# Fitting a nanobody to a Clostridium SUKH-3 protein

A surface that mixes aromatic rings with charges of both signs poses a chemical problem: a binder has to cover the rings without burying a charge that lacks a partner. Our nanobody faced such a site on a SUKH-3 domain-containing protein from Clostridium. All structures and binding effects here were computed rather than observed.

The target was: MNEKSKEILKEAGWYEGRNIDIDDIVKFCEEGGYEVFPKAREFFKEFGDIIVKKDGYDYHIFNLKEVFAGRQYNGCLSKVIRKVIGEKVLLIGNIYGFMFDLYISESGKIYDDQAYLGENIYEAWDCILETLSTDEDRKRYLLWEEIGLKDAFWEAYNEVYYGDKLRERIINLQQEGLSNKDIAKAINMREEFVVKLATKNK

The starting nanobody was: EVQLVESGGGVVQPGGSLRLSCVASRIDIEFRRFAWYRQTPGNQRDWLATIKEYDITYYADSVKGRFTVSRDNAKNTVYLQMNSLRPEDTALYYCRDGLEGYWGQGTLVTVSS

Folding the sequences together gives this model.
Amino acid sequence: MNEKSKEILKEAGWYEGRNIDIDDIVKFCEEGGYEVFPKAREFFKEFGDIIVKKDGYDYHIFNLKEVFAGRQYNGCLSKVIRKVIGEKVLLIGNIYGFMFDLYISESGKIYDDQAYLGENIYEAWDCILETLSTDEDRKRYLLWEEIGLKDAFWEAYNEVYYGDKLRERIINLQQEGLSNKDIAKAINMREEFVVKLATKNK
Amino acid sequence: EVQLVESGGGVVQPGGSLRLSCVASRIDIEFRRFAWYRQTPGNQRDWLATIKEYDITYYADSVKGRFTVSRDNAKNTVYLQMNSLRPEDTALYYCRDGLEGYWGQGTLVTVSS
Repeated sequence: MNEKSKEILKEAGWYEGRNIDIDDIVKFCEEGGYEVFPKAREFFKEFGDIIVKKDGYDYHIFNLKEVFAGRQYNGCLSKVIRKVIGEKVLLIGNIYGFMFDLYISESGKIYDDQAYLGENIYEAWDCILETLSTDEDRKRYLLWEEIGLKDAFWEAYNEVYYGDKLRERIINLQQEGLSNKDIAKAINMREEFVVKLATKNK
Repeated sequence: EVQLVESGGGVVQPGGSLRLSCVASRIDIEFRRFAWYRQTPGNQRDWLATIKEYDITYYADSVKGRFTVSRDNAKNTVYLQMNSLRPEDTALYYCRDGLEGYWGQGTLVTVSS
């Protein structure tokens, strides 16, 4: 991460070699049913509980109890993003004044709700904190659409939140004699997703 | 494509109340995020409130305690209840879908001094 990003993080309580006790953070995630894998542990040791302010307001929040406002950890879009990228992810914070959640994958890659932000947290900080030069830096924030994952994201989202209802509807339409191609058109989804969802429960 | 339509704006006296509505179409709002913003001429849109999955809510300090965001899944509608309105709350109010970033057209609130 660049020197501007380091300055902002130092004002928020980060320092070179920071290594905090993460037992409470890990317990909070695990009570919500989420494993804190090695890359997430490394993140929390260095950056856990940091809050970056903007104009006196909490703007980037890595205190998980504050992110959930005293509610149980629930992982938000972790299950969706896991289906999109093919590896476990963990919600590690919130960015842009509660606009988006931030996720780290098992391999250390960084995502928010709508985009890829970097191969590791150090790359992602420069993007999150907007400390890169204007012309090249915006190219690091890659929307699902820009990396060809828009359909995968929305299919995963619908499967996680609405999968049982969609599967039931697909089965009913099959029993009425519609082909999977016609069903896909009727529910405005790809035929591959229709086939996948219809066979999900064995 | 998501469509968001705000309504409920109008003219109100200082200290008064309004409830804004944001009706969504072509999506189910139950597990979606929505935010309310406002804008005065010549300025950027200011974030006011967010409602997340499981009705977790957040507020900007300028409106905390006066404004309440909520939703009615049966009506596919997000609300902003605005109490103790002040002249500085005069603005065009927008709702925004948090996942795809769609905006409504806005509804005007005028608080007369």

Numbering runs sequentially along each chain, following no antibody scheme. Every replacement was made in the nanobody, and each mutant was compared with the parent sequence, the best design up to that point.

## CDR1 and the target's aspartates

Predicted binding deteriorated sharply after p.Asp28Tyr + p.Arg33Ile + p.Gly98Phe. In CDR1, Asp28 had rested on target Tyr162 and Arg33 had formed salt bridges with target Asp101 and Asp113, while CDR3's Gly98 had grazed target Phe100. The mutant could not be placed reliably. Leaving the aspartates unpaired was one plausible cost.

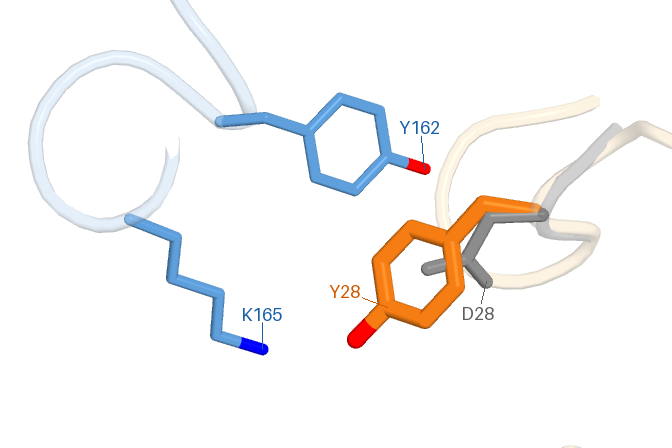
Here p.Asp28Tyr is overlaid on the parent's pose near target Tyr162 and Lys165, with the old side chain gray, the new one orange and target residues blue. Here and below, any dashes link polar atoms that lie close in one sampled model; a bond that most other predictions lack is treated as absent in the text.

The predicted effect of p.Arg33Lys alone was stronger binding. Lysine kept both salt bridges, and binder Leu99 gained packing on target Phe153, although binder Arg32 stopped packing on target Tyr157. Perhaps the compact ammonium group fitted the aspartates better than the broad guanidinium. This became the parent sequence.

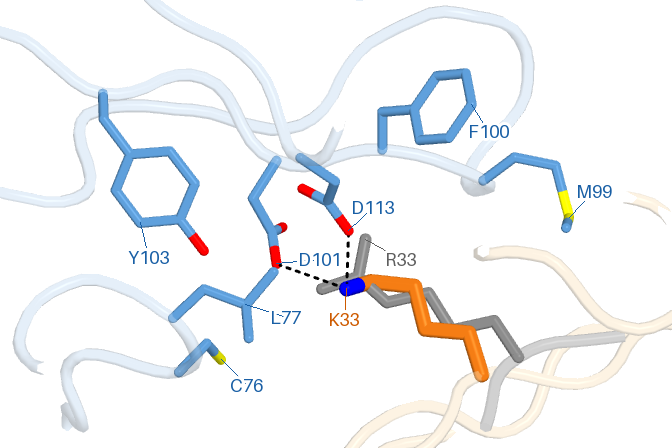
The replacement p.Arg33Lys is shown with target Met99, Phe100, Asp101 and Asp113.

## CDR2 and its neighbouring loops

In terms of predicted binding, p.Ile56Arg was a step backward. Either side chain lay against target Phe68 and Arg71, but binder Tyr54 lost its contact with target Asn74. A positive charge beside the target's arginine may have been unwelcome.

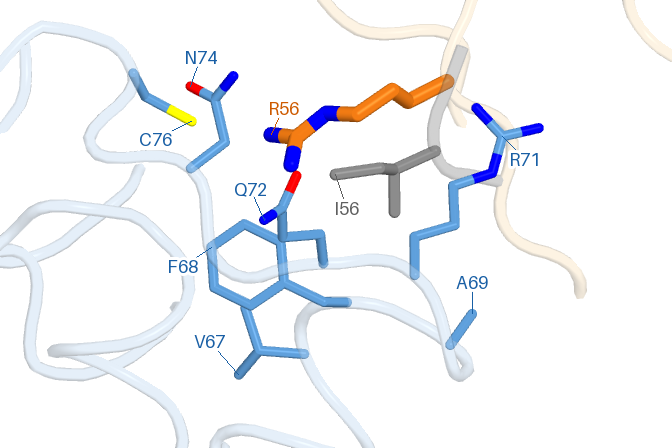
The replacement p.Ile56Arg is shown with target Phe68, Arg71 and Asn74.

Computed binding after p.Tyr58Arg + p.Gly98His + p.Gly101Lys was about the same. Binder position 58 stayed on target Phe98, trading its contacts with target Val67 for packing on Ile61 and a salt bridge with Asp58. In CDR3, His98 packed against target Met99 and Phe100 and hydrogen-bonded to Asp113, while the new lysine hardly reached the target. Packing lost elsewhere, on target Met99 and Trp154, may have offset these gains. The parent sequence stayed.

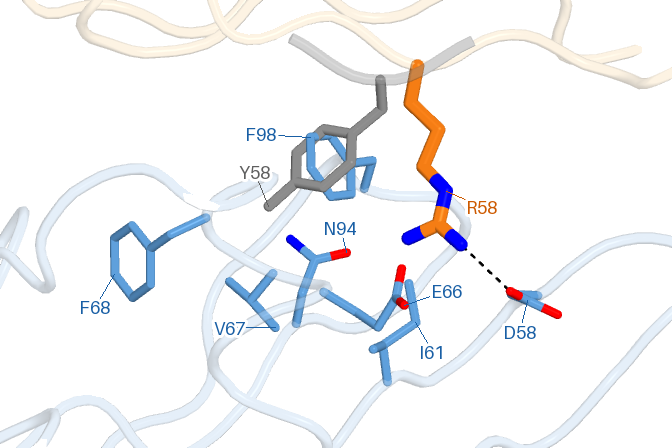
The replacement p.Tyr58Arg is shown with target Asp58, Ile61, Val67 and Phe98.

Modelled with the target, p.Glu30Arg + p.Tyr58Arg + p.Gly98His seemed a stronger binder. This time binder Arg58 engaged both the carboxylate and the backbone of target Glu66, and binder His98 hydrogen-bonded to the backbone of target Met99. CDR1's Arg30 merely brushed target Tyr162, where glutamate had made no lasting contact. No single replacement could be credited, and all three were carried forward.

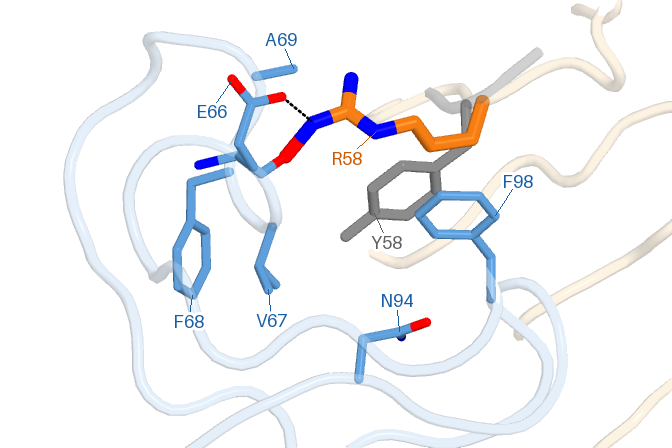
The replacement p.Tyr58Arg is shown with target Glu66, Val67 and Phe98.

Under p.Asp28Gln + p.Phe31Trp + p.Arg58Tyr, predicted binding was far worse, and no dependable pose emerged. Restoring tyrosine removed the charge that had paired with target Glu66. The larger CDR1 side chains may also have disturbed the fit against target Tyr161 and Tyr162.

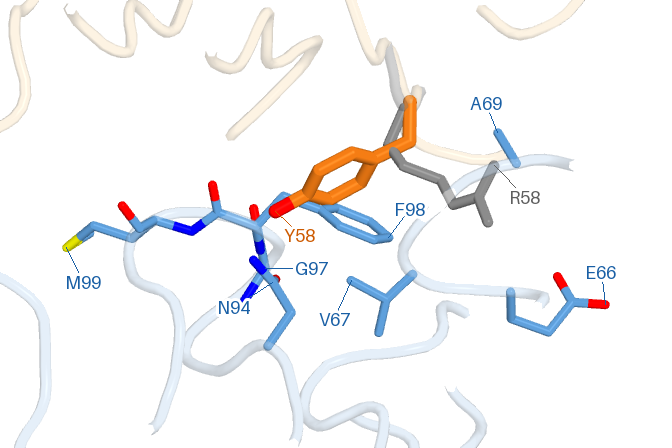
Here p.Arg58Tyr is overlaid on the parent's pose near target Glu66 and Phe98.

Predicted binding improved after p.Lys52Ile + p.Ile56Ser + p.Gly101Lys. Binder position 52 gave up a salt bridge with target Asp101 to pack against target Arg71 and Phe98. Binder Ser56 exchanged packing on target Phe68 for a hydrogen bond to the backbone of Gly70. Binder Lys101 reached target Leu143 and paired with Glu145, contacts glycine had lacked. The pose also shifted, bringing binder Val2 onto target Arg190 and binder Arg26 onto target Ala184 and Lys185. The gain may therefore have been spread across the interface. This became the parent sequence.

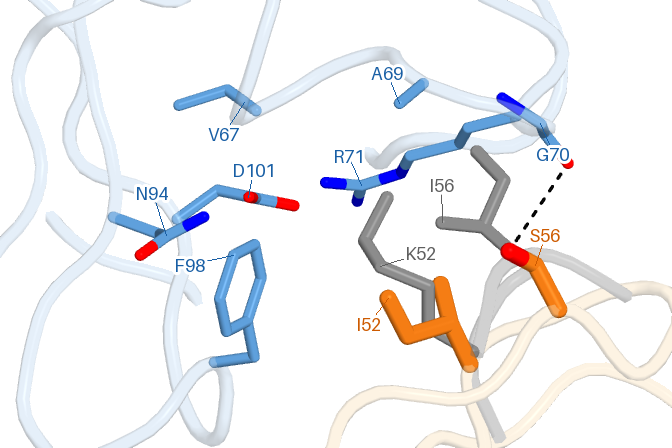
The replacements p.Lys52Ile + p.Ile56Ser are shown with target Gly70, Arg71, Phe98 and Asp101.

The expected effect of p.Asp28Gly + p.Arg58Lys + p.Arg96Glu was much weaker binding, with no trustworthy placement. In the parent, binder Arg58 hydrogen-bonded to the target backbone at Glu66, Val67 and Ala69, a network lysine probably could not reproduce. Also at stake were binder Asp28's bonds to target Tyr162 and Asn188, and binder Arg96's packing on target Met99.

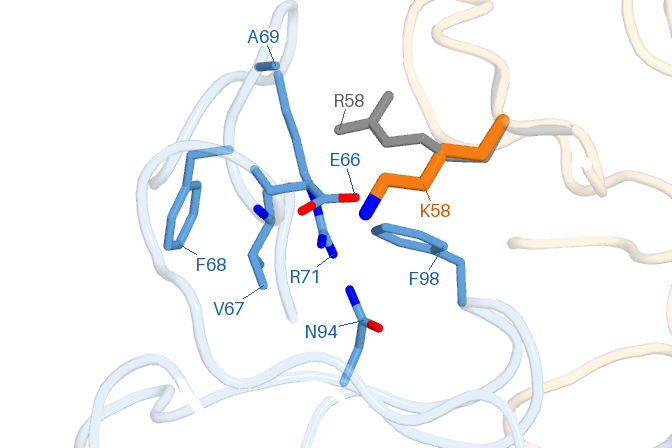
Here p.Arg58Lys is overlaid on the parent's pose near target Glu66, Val67 and Ala69.

The mutant p.Lys33Pro + p.Ile52Leu + p.Arg58Ile was a large step backward in computed binding, and its pose was uncertain. Proline had no charge to offer the target's aspartates, and isoleucine's side chain could not hydrogen-bond to the target backbone. Either loss plausibly outweighed the subtler change to leucine beside target Arg71 and Phe98.

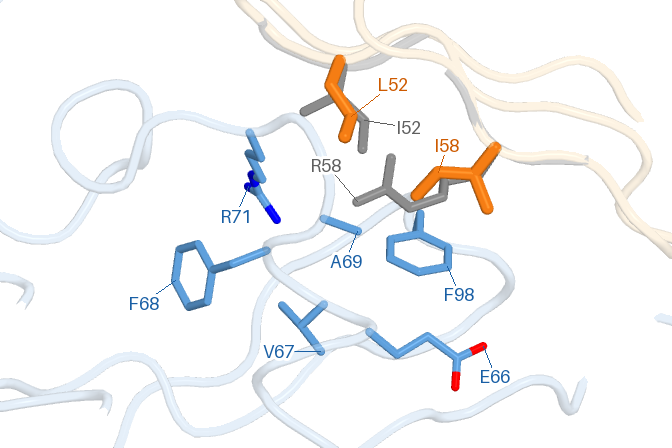
Here p.Ile52Leu + p.Arg58Ile are overlaid on the parent's pose near target Glu66, Arg71 and Phe98.

## The target's aromatic helix and its surroundings

Predicted binding after p.Arg32Tyr was much weaker. This CDR1 arginine had lain against target Trp154 and hydrogen-bonded to Tyr157, whereas tyrosine only packed on the latter. Binder Val2 and Arg26 also lost their recently gained contacts. Arginine's long stem and polar tip apparently served both rings in a way a rigid phenol could not.

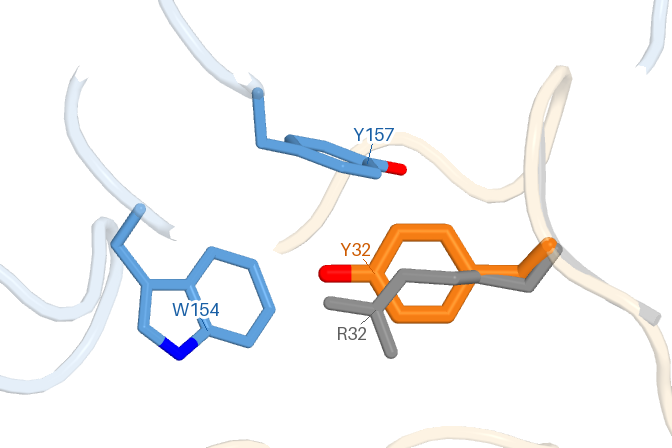
The replacement p.Arg32Tyr is shown with target Trp154 and Tyr157.

When modelled, p.Phe31Glu + p.Lys33Tyr + p.Tyr54Phe seemed a far weaker binder, without a settled pose. It put a carboxylate where a ring had met target Tyr161 and Tyr162, and removed the charge facing the target's aspartates. Both probably mattered more than losing a hydroxyl near target Gln72.

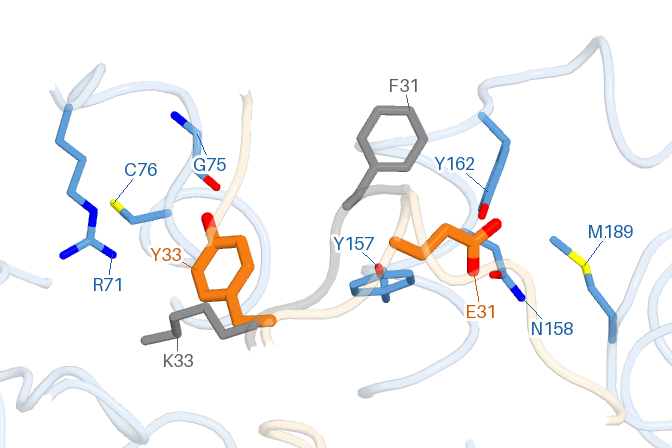
Here p.Phe31Glu + p.Lys33Tyr are overlaid on the parent's pose near target Arg71, Tyr157 and Tyr162.

Under p.Arg32His + p.Tyr54Gly + p.Arg58Tyr, computed binding was far worse. Histidine kept the hydrogen bond to target Tyr157 but missed Trp154, and glycine abandoned target Gln72. Tyrosine stayed on target Phe98 and bonded to the backbone of Ala69, but no longer to Glu66 or Val67. These losses may have added up.

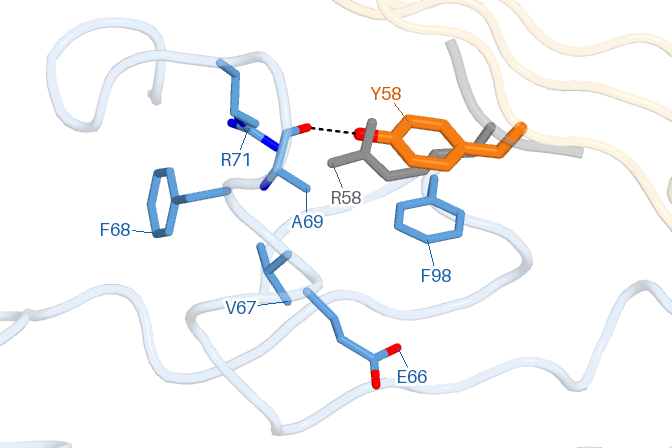
The replacement p.Arg58Tyr is shown with target Glu66, Val67, Ala69 and Phe98.

Predicted binding fell steeply after p.Ala35Glu + p.His98Asn + p.Leu99Ile, and no convincing complex was found. Binder Leu99 had nestled against target Phe153, Trp154 and Tyr157, while binder His98 had covered target Met99 and Phe100 and bonded to Asp113. Altered branching and a missing ring may have spoiled that fit, and glutamate may have crowded target Met99 with a charge.

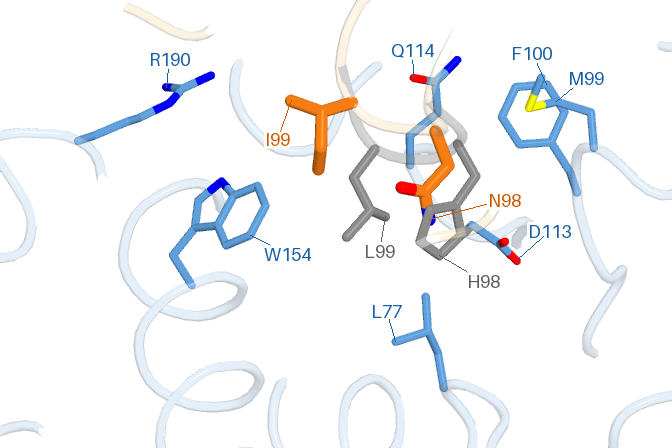
Here p.His98Asn + p.Leu99Ile are overlaid on the parent's pose near target Met99, Phe100, Asp113 and Trp154.

The expected effect of p.Phe31Trp + p.Arg32Lys + p.Ile52Thr was much weaker binding. Tryptophan added contacts with target Tyr157, but lysine only skimmed that ring and Trp154, and threonine lost target Arg71. The pose moved, again costing contacts of binder Val2 and Arg26, and the larger ring apparently could not compensate.

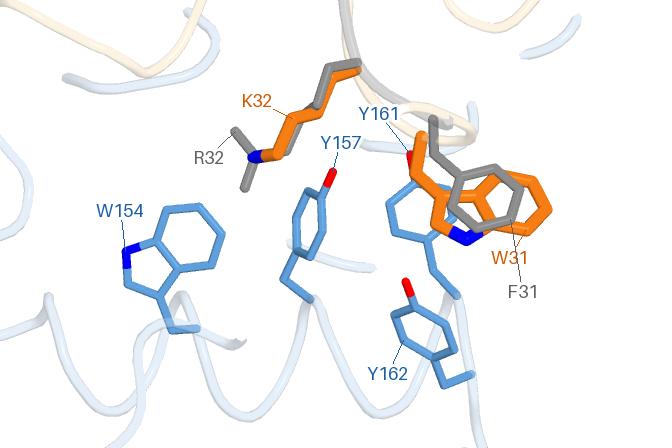
The replacements p.Phe31Trp + p.Arg32Lys are shown with target Trp154, Tyr157, Tyr161 and Tyr162.

In predicted binding, p.Arg26Asp + p.Ile52Leu + p.Arg58Gly was a large loss relative to the parent sequence. CDR1's Arg26 had stretched across target Ala184, Lys185 and Met189, a region the short aspartate scarcely reached. Leucine kept target Arg71 but lost Phe98, and glycine held no stable contact. The likely cost was a looser grip by both CDR1 and CDR2 in the modelled complex.

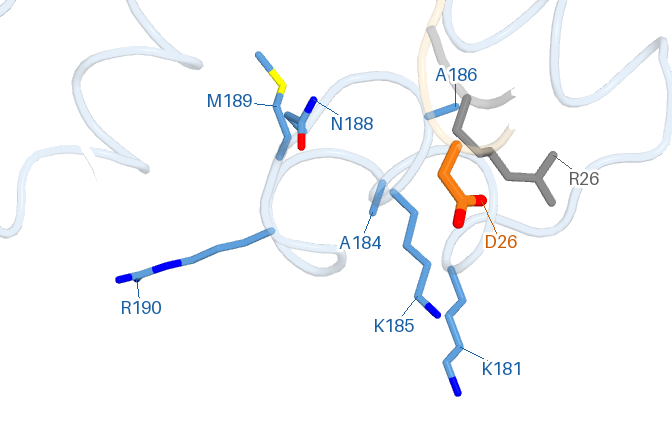
The replacement p.Arg26Asp is shown with target Ala184, Lys185 and Met189.

## The whole interface

The best design carried p.Glu30Arg + p.Arg33Lys + p.Lys52Ile + p.Ile56Ser + p.Tyr58Arg + p.Gly98His + p.Gly101Lys. It was predicted to bind far better than the start, with a confidently modelled interface.

Its sequence was: EVQLVESGGGVVQPGGSLRLSCVASRIDIRFRKFAWYRQTPGNQRDWLATIIEYDSTRYADSVKGRFTVSRDNAKNTVYLQMNSLRPEDTALYYCRDHLEKYWGQGTLVTVSS

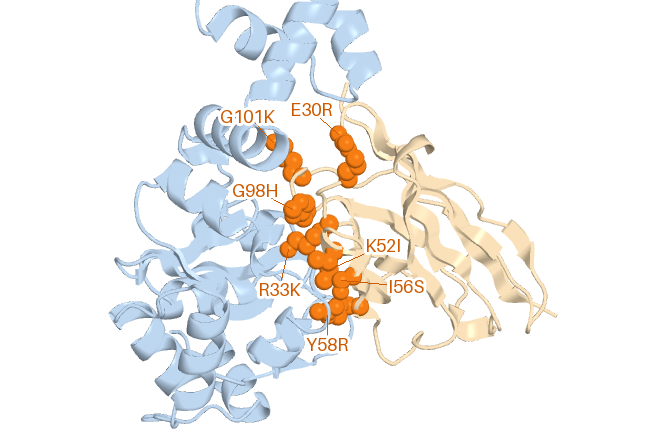
The final complex is shown with the target pale blue, the binder pale orange and the changed side chains as orange spheres.

The predictions most clearly favored binder Lys33 against target Asp101 and Asp113, and binder Arg32 across target Trp154 and Tyr157, since single replacements tested both. Combined replacements pointed less directly to arginine at binder position 58 for backbone hydrogen bonds, nonpolar isoleucine at 52 and small, polar serine at 56. They also favored binder Phe31, His98 and Leu99 against the target's rings, with the long side chains of binder Arg26 and Lys101 extending the interface.

The predictions disfavored arginine at binder position 56, beside target Arg71, and tyrosine at binder position 32. With less certainty, they also warned against removing the charge at 33, or assuming that a similar side chain would preserve an established fit.